# Shaping a nanobody against a Roseburia sigma-70 region 2 protein

The starting design is a nanobody whose three binding loops (CDRs) lie across the helices of an RNA polymerase sigma-70 region 2 domain-containing protein from Roseburia. All structures here are computed models, and all binding outcomes are predictions drawn from them.

Target sequence: MDKHEFEQFVTEHGKDILRFCRMNAGSTERGNELYQDTMVKLLEKQKKLDAAQNIKSYAMQTAILLWKARKIRRRNRHF

Starting nanobody: QVQLVESGGGLVQAGGSLRLSCAASGFTGYILPMGWYRQAPGKEREFVAAIDWLIGVPYYADSVKGRFTISRDNAKNTVYLQMNSLKPEDTAVYYCAVRVYDLGPNPRAYDYWGQGTQVTVSS

Computed backbone of the complex, before any changes:
Amino acid sequence: MDKHEFEQFVTEHGKDILRFCRMNAGSTERGNELYQDTMVKLLEKQKKLDAAQNIKSYAMQTAILLWKARKIRRRNRHF
Amino acid sequence: QVQLVESGGGLVQAGGSLRLSCAASGFTGYILPMGWYRQAPGKEREFVAAIDWLIGVPYYADSVKGRFTISRDNAKNTVYLQMNSLKPEDTAVYYCAVRVYDLGPNPRAYDYWGQGTQVTVSS
Repeated sequence: MDKHEFEQFVTEHGKDILRFCRMNAGSTERGNELYQDTMVKLLEKQKKLDAAQNIKSYAMQTAILLWKARKIRRRNRHF
Repeated sequence: QVQLVESGGGLVQAGGSLRLSCAASGFTGYILPMGWYRQAPGKEREFVAAIDWLIGVPYYADSVKGRFTISRDNAKNTVYLQMNSLKPEDTAVYYCAVRVYDLGPNPRAYDYWGQGTQVTVSS
């Protein structure tokens, strides 16, 4: 995806992804952090992602994997 | 070089209001969240409020909900924190913070912090 396609995707689907992150993390605060980490992961893969793919499902799967990994990492996070 | 320019701190009586602003410049790529933390003497820095840049969703610490309102101006890369019904407990140095995803040769997320602005609420 190019920059315009990524921005359009987030504009259309970002609130649903945020809601999913909040539900999976069990709190608004942790969900907000999870959402921001998920967006960073999508940006790391931006050039490899095709706008024709189901990017919303990929983002939600990414959020699940990141949430599971947090139990191993340190808890002192910014944002 | 990313720069954060903060303004709006000061001394105010309890029950009063202040408005903080923070403008970001000197970056390439995406602003992700942008917002505010605060630190009182002898305490750890704590989250106050932030706004997601692309979807415009604000989020707040429980201690400030209903009293503080965060907003953004996309054209100016600026966030504002309207602080109403201020209490002595709100006294702290307030730090602007931004996460930017840089689109340079080694693309990655970076966190940037302002120098801080003092807010003092007298009883």

Numbering runs sequentially along each chain, and residues belong to the binder unless marked as the target's. In CDR1, Tyr30 nestles among target Lys3, Phe6, Glu7 and Leu43 and hydrogen-bonds to target Gln46. In CDR2, Ile55 rests against target Val10, Gly14, Lys15, Leu18 and Tyr35. In CDR3, Tyr101 covers target Val40, Leu43 and Glu44. Several loop and framework residues surround the target's terminal Phe79.

## 1. What does Tyr30→Glu + Leu54→Asn + Ala109→Met do?

The mutant scores far below the starting design, which remains the running best. It cannot be placed reliably on the target, so its contacts are unknown. Trading Tyr30's well-surrounded ring for a carboxylate is a plausible cause, but the replacements beside target Val10 and Val40 may contribute.

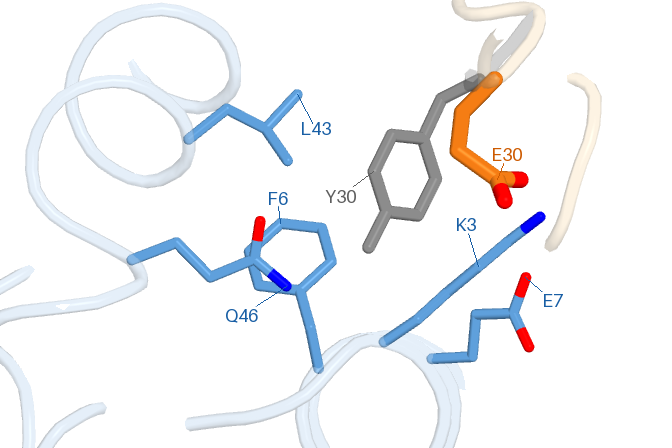
Tyr30→Glu overlaid on the earlier pose, with the old side chain gray, the new one orange, and target Lys3, Phe6, Glu7, Leu43 and Gln46 blue. Each close-up shows one of several predicted models, with close polar atoms joined by dashes; the description keeps to bonds found in a majority of the models.

## 2. How does Tyr59→Phe fare?

It is predicted to bind worse than the running best. Either ring at this CDR2 position leans on target Asn32, so the contacts do not explain the drop. The hydroxyl may simply suit these polar surroundings.

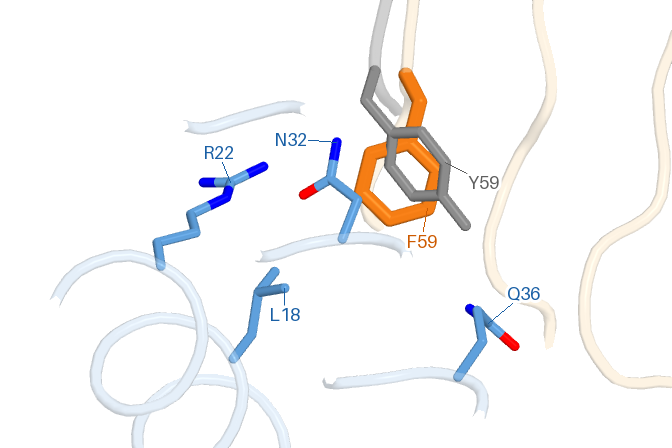
Tyr59→Phe with target Leu18, Arg22, Asn32 and Gln36.

## 3. What comes of Pro33→Leu + Met34→Phe + Leu54→Gly?

This mutant outperforms the start in silico and becomes the running best. In CDR1, Leu33 keeps proline's contacts with target Gln36 and Phe79, while position 34 has no lasting target contact before or after. Gly54 gives up most of the contact with target Val10, and the Gly29 backbone gains a hydrogen bond to target Lys3. CDR1 may settle more favorably, though no single replacement can take the credit.

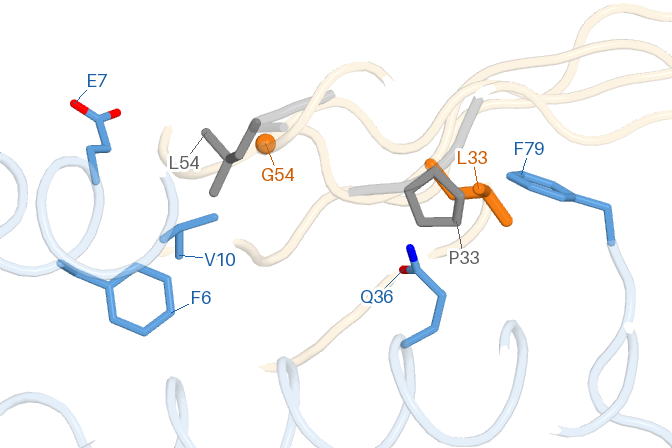
Pro33→Leu + Leu54→Gly with target Phe6, Glu7, Val10, Gln36 and Phe79.

## 4. Does Gly29→Gln + Val98→Lys + Ala109→Val change the prediction?

The combination is predicted to be harmless but no better, and is not kept. Gln29 preserves the hydrogen bond to target Lys3, which needs only backbone. In CDR3, Val109 meets target Val40 more fully, while position 98 loses a faint contact with target Phe79. Leu103 reaches target Lys3, but Tyr30 lets go of target Lys3 and Gln46, so gains and losses may cancel.

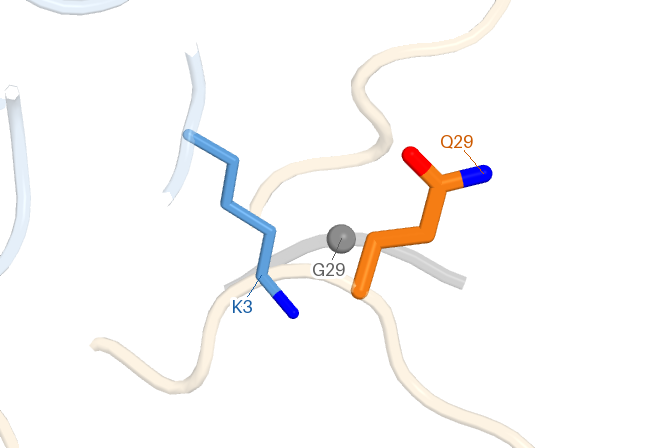
Gly29→Gln with target Lys3.

## 5. What happens with Leu33→Ser + Gly54→Leu + Ile55→Tyr?

A far weaker binder than the running best is expected, and no dependable binding arrangement emerges. Serine offers less surface than leucine to target Gln36 and Phe79, and tyrosine may be too bulky for Ile55's place against target Gly14. These possibilities cannot be separated here.

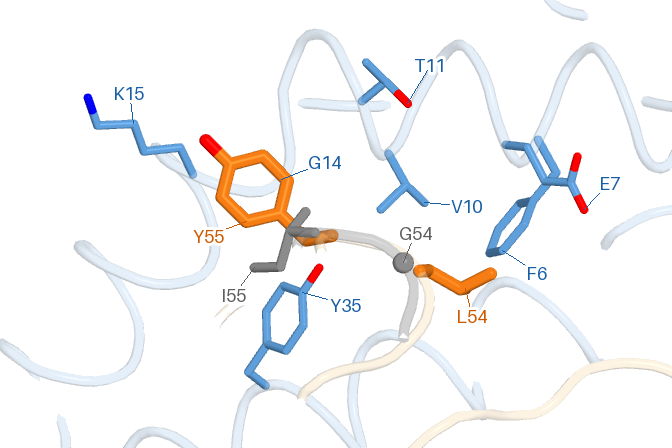
Ile55→Tyr + Gly54→Leu with target residues including Val10, Gly14, Lys15 and Tyr35.

## 6. Where does Gly29→Leu + Leu33→Gly + Leu103→Ile land?

It scores far below the running best, and its placement is uncertain. Gly33 removes the side chain that met target Gln36 and Phe79 and may loosen CDR1. The other replacements, near target Lys3 and Gln46, could also matter.

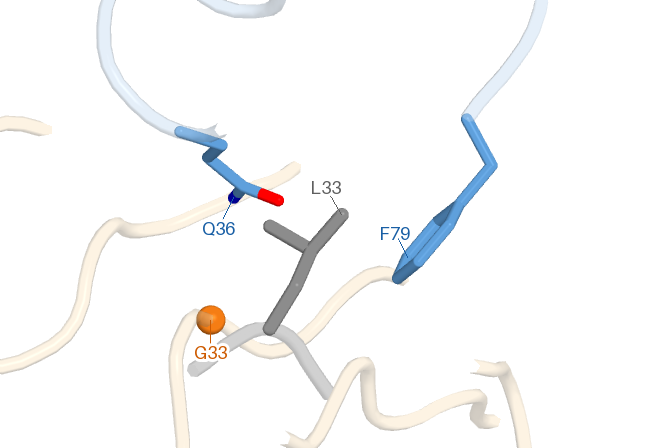
Leu33→Gly with target Gln36 and Phe79.

## 7. How does Gly29→Phe + Leu33→Gly + Gly104→Asp compare?

It underperforms the running best in silico by a wide margin. Phe29 keeps the backbone hydrogen bond and lies against target Lys3 and Leu43, while Tyr30 loses both of those contacts and its bond to target Gln46. The new ring appears to displace its neighbor. Gly33, another possible cause, only grazes target Phe79, and Asp104 makes no lasting contact.

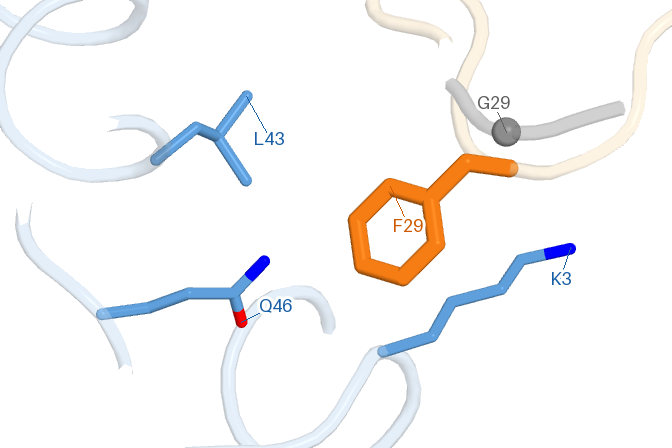
Gly29→Phe with target Lys3, Leu43 and Gln46.

## 8. What is the effect of Asp111→Thr?

This replacement is predicted to be helpful and joins the running best. Aspartate at this CDR3 position had no stable target partner, whereas threonine touches target Phe79. Ala50 and framework Phe47 also close around that ring, with Phe47 reaching target His78 too. A neutral side chain bearing a methyl group probably suits the aromatic neighbor better than a carboxylate does.

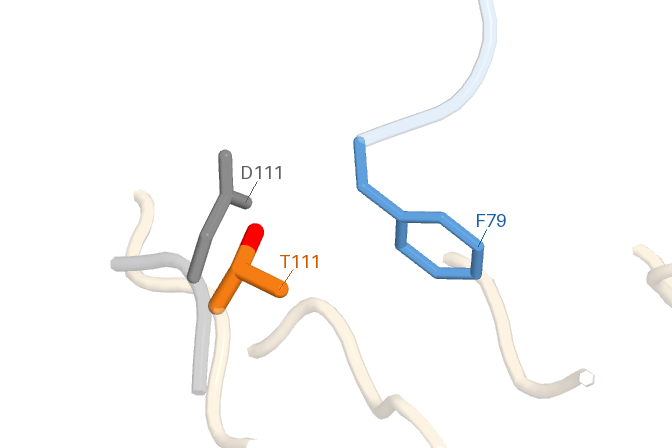
Asp111→Thr with target Phe79.

## 9. What does Phe34→Asn do?

The mutant is predicted to bind worse, so Phe34 stays. Its slight contact with target Phe79 disappears, as do Phe47's contacts with target His78 and Phe79. Position 34 typically faces a nanobody's core, so a small polar residue may undermine support for the binding surface.

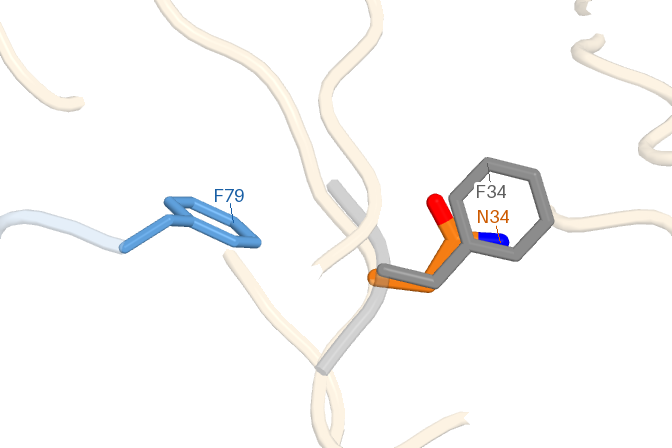
Phe34→Asn with target Phe79.

## 10. How does Gly54→Leu fare alone?

It scores about level with the running best, which keeps Gly54. Glycine only brushes target Val10 and Thr11, while leucine sits against target Glu7 and Val10. However, Ile55 loses target Leu18 and Phe47 loses target Phe79, perhaps offsetting the added contact.

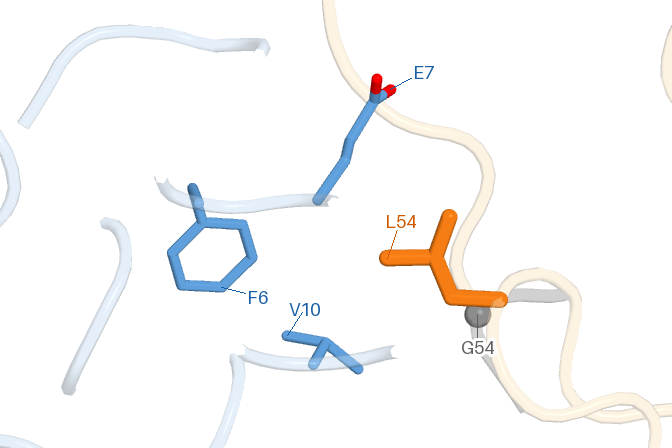
Gly54→Leu with target Phe6, Glu7 and Val10.

## 11. What follows from Gly56→Asp + Gly104→Asp + Pro105→Gly?

The mutant is expected to be a stronger binder and becomes the running best. None of these CDR2 and CDR3 positions holds the target before or after. Elsewhere, Arg99 gains a salt bridge with target Asp37, the Leu32 backbone hydrogen-bonds to target Gln36, and Asp52 meets target Tyr35, while Phe47 and Ala50 release target Phe79. The benefit seems indirect, possibly through altered loop shape.

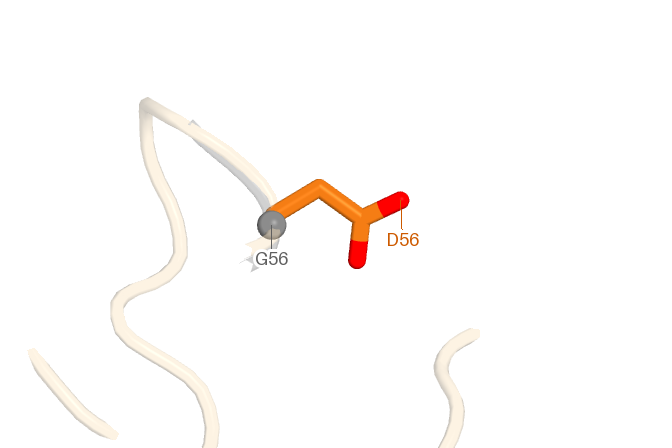
Gly56→Asp, with no target residue near enough to draw.

## 12. What about Leu33→Arg + Asp52→Glu + Arg99→Gly?

Predicted binding is far worse than for the running best. Arg33 keeps target Gln36 and adds target Phe79, and Glu52 retains aspartate's contact with target Tyr35 and hydrogen bond to target Gln36. Gly99 cannot form the salt bridge with target Asp37, making it the clearest suspect, though not an isolated one.

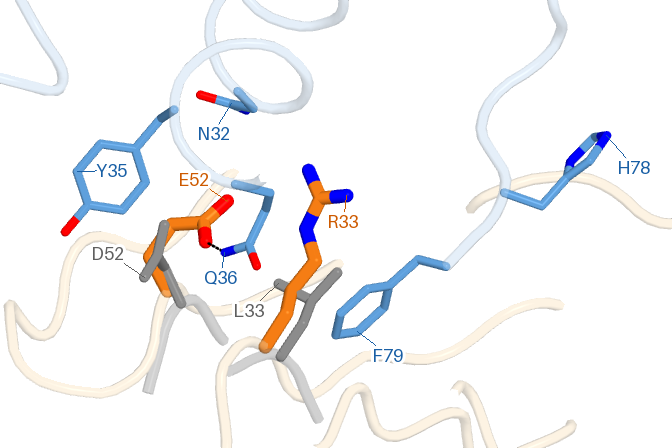
Asp52→Glu + Leu33→Arg with target Asn32, Tyr35, Gln36, His78 and Phe79.

## 13. Where does Tyr30→Phe + Leu33→Gly + Tyr101→Phe land?

This mutant scores far below the running best. Both phenylalanines preserve the ring contacts, but position 30 loses its hydrogen bond to target Gln46, and Gly33 hardly reaches target Gln36. Trp53 moves against target Phe6, Glu7 and Val10 as Ile55 leaves that valine. The missing hydroxyls, the missing leucine side chain or both may be responsible.

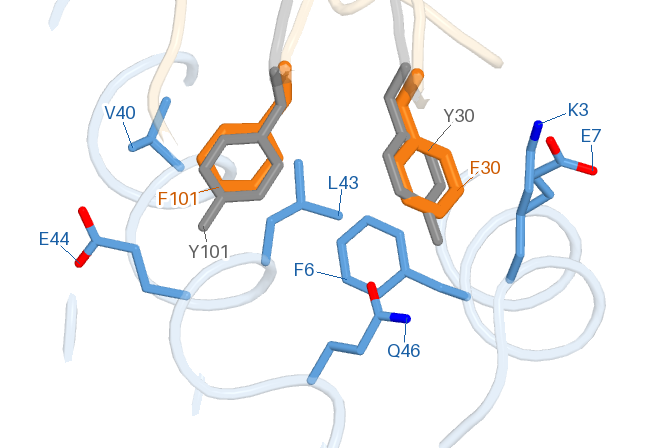
Tyr30→Phe + Tyr101→Phe with target residues including Phe6, Val40, Leu43, Glu44 and Gln46.

## 14. What happens with Arg99→Trp?

The replacement is predicted to be very harmful and is not kept. The modeled complex is too uncertain to read, but tryptophan cannot supply the positive charge that paired with target Asp37, and its rigid bulk may fit poorly.

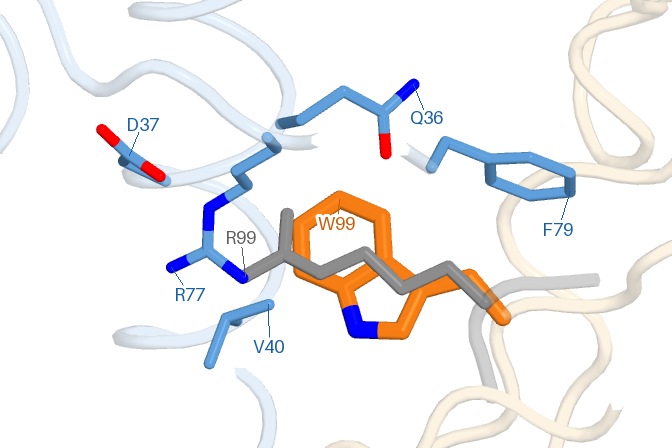
Arg99→Trp with target Gln36, Asp37, Val40, Arg77 and Phe79.

## 15. How does Tyr30→Ser compare?

In silico, it greatly underperforms the running best. Of tyrosine's broad contacts, only a light touch on target Lys3 survives. Tyr101 also loses target Val40, although framework Tyr37 gains a hydrogen bond to the backbone of target Phe79. A hydroxyl apparently does little here without a ring to fill the site and carry it to target Gln46.

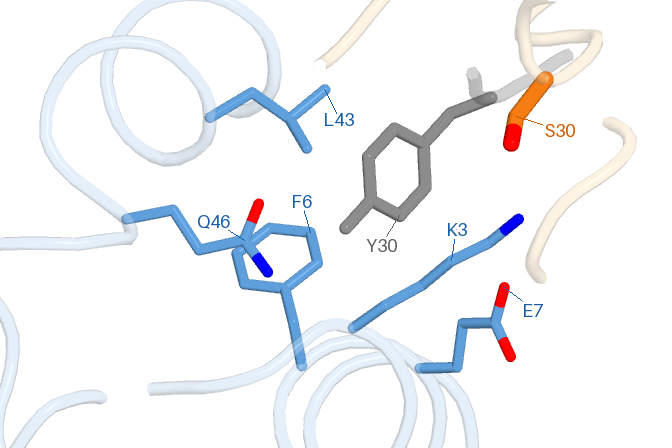
Tyr30→Ser with target Lys3, Phe6, Glu7, Leu43 and Gln46.

## 16. What is the effect of Leu32→Ile?

The mutant is expected to be a weaker binder than the running best. Ile32 gains contact with target Leu43 but loses the backbone hydrogen bond to target Gln36, and Arg99's salt bridge with target Asp37 also goes. Branching closer to the backbone may nudge CDR1 out of position.

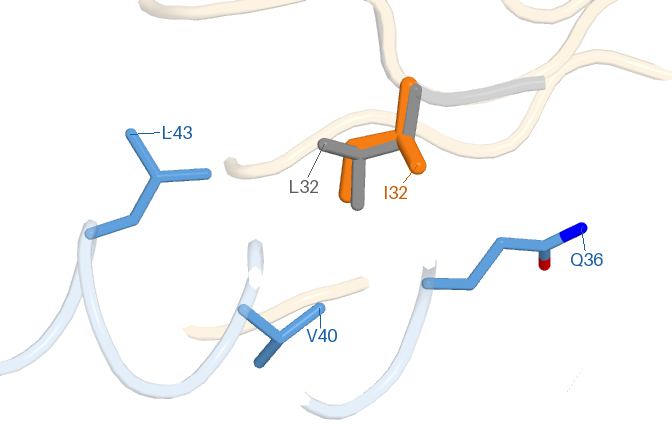
Leu32→Ile with target Gln36, Val40 and Leu43.

## 17. What comes of Tyr30→Phe + Leu33→Pro + Gly54→Leu?

It scores far below the running best, and the nanobody shifts on the target. Phe30 disengages, while Pro33 meets target Gln36 and Phe79 and Leu54 meets target Glu7 and Val10. Thr28 takes over Gly29's backbone bond to target Lys3, and Ile31 moves onto target Phe6 and Leu43. Leu32's bond to target Gln36 and Asp52's contact with target Tyr35 are lost. Together, the replacements seem to push CDR1 out of register.

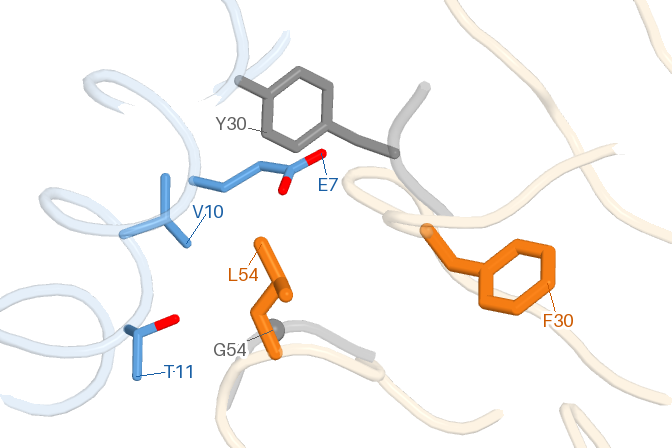
Tyr30→Phe + Gly54→Leu, with the earlier binder overlaid on the new pose, beside target Glu7, Val10 and Thr11.

## What this target wants

The overall best is mutant 11, which is predicted to bind far better than the start and has a confidently modeled interface. It carries Pro33→Leu + Met34→Phe + Leu54→Gly + Gly56→Asp + Gly104→Asp + Pro105→Gly + Asp111→Thr.

Final nanobody: QVQLVESGGGLVQAGGSLRLSCAASGFTGYILLFGWYRQAPGKEREFVAAIDWGIDVPYYADSVKGRFTISRDNAKNTVYLQMNSLKPEDTAVYYCAVRVYDLDGNPRAYTYWGQGTQVTVSS

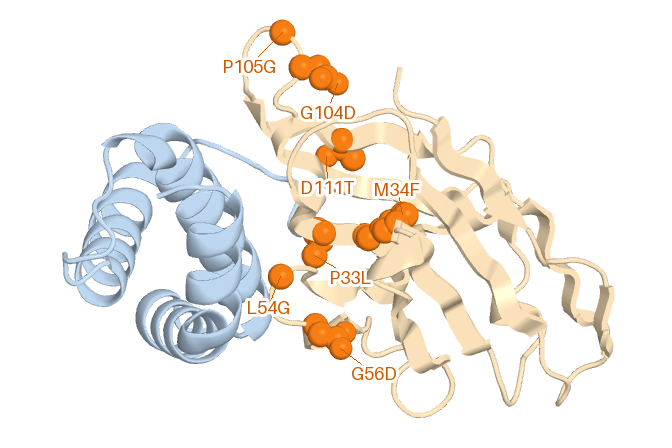
The final complex, with the target pale blue, the binder pale orange and side chains that differ from the start as orange spheres.

The predictions favor tyrosine at position 30, with its ring against target Phe6 and Leu43 and its hydroxyl reaching target Gln46. Aliphatic Ile55 and aromatic Tyr101 supply further broad contacts, though neither is varied alone. Between these patches, the favored design pairs positively charged Arg99 with target Asp37 and surrounds target Gln36 with Leu33 and hydrogen bonds from Asp52 and the Leu32 backbone.

In supporting positions, the models prefer leucine to isoleucine at 32, phenylalanine to asparagine at 34, tyrosine to phenylalanine at 59, and threonine to aspartate at 111. Position 54 accepts glycine or leucine, and Asp56, Asp104 and Gly105 are favored as a group.

The predictions argue against replacing Tyr30 or Arg99. Small residues at 33 and bulky rings at 29 or 55 also look unfavorable, although that evidence comes only from combined replacements.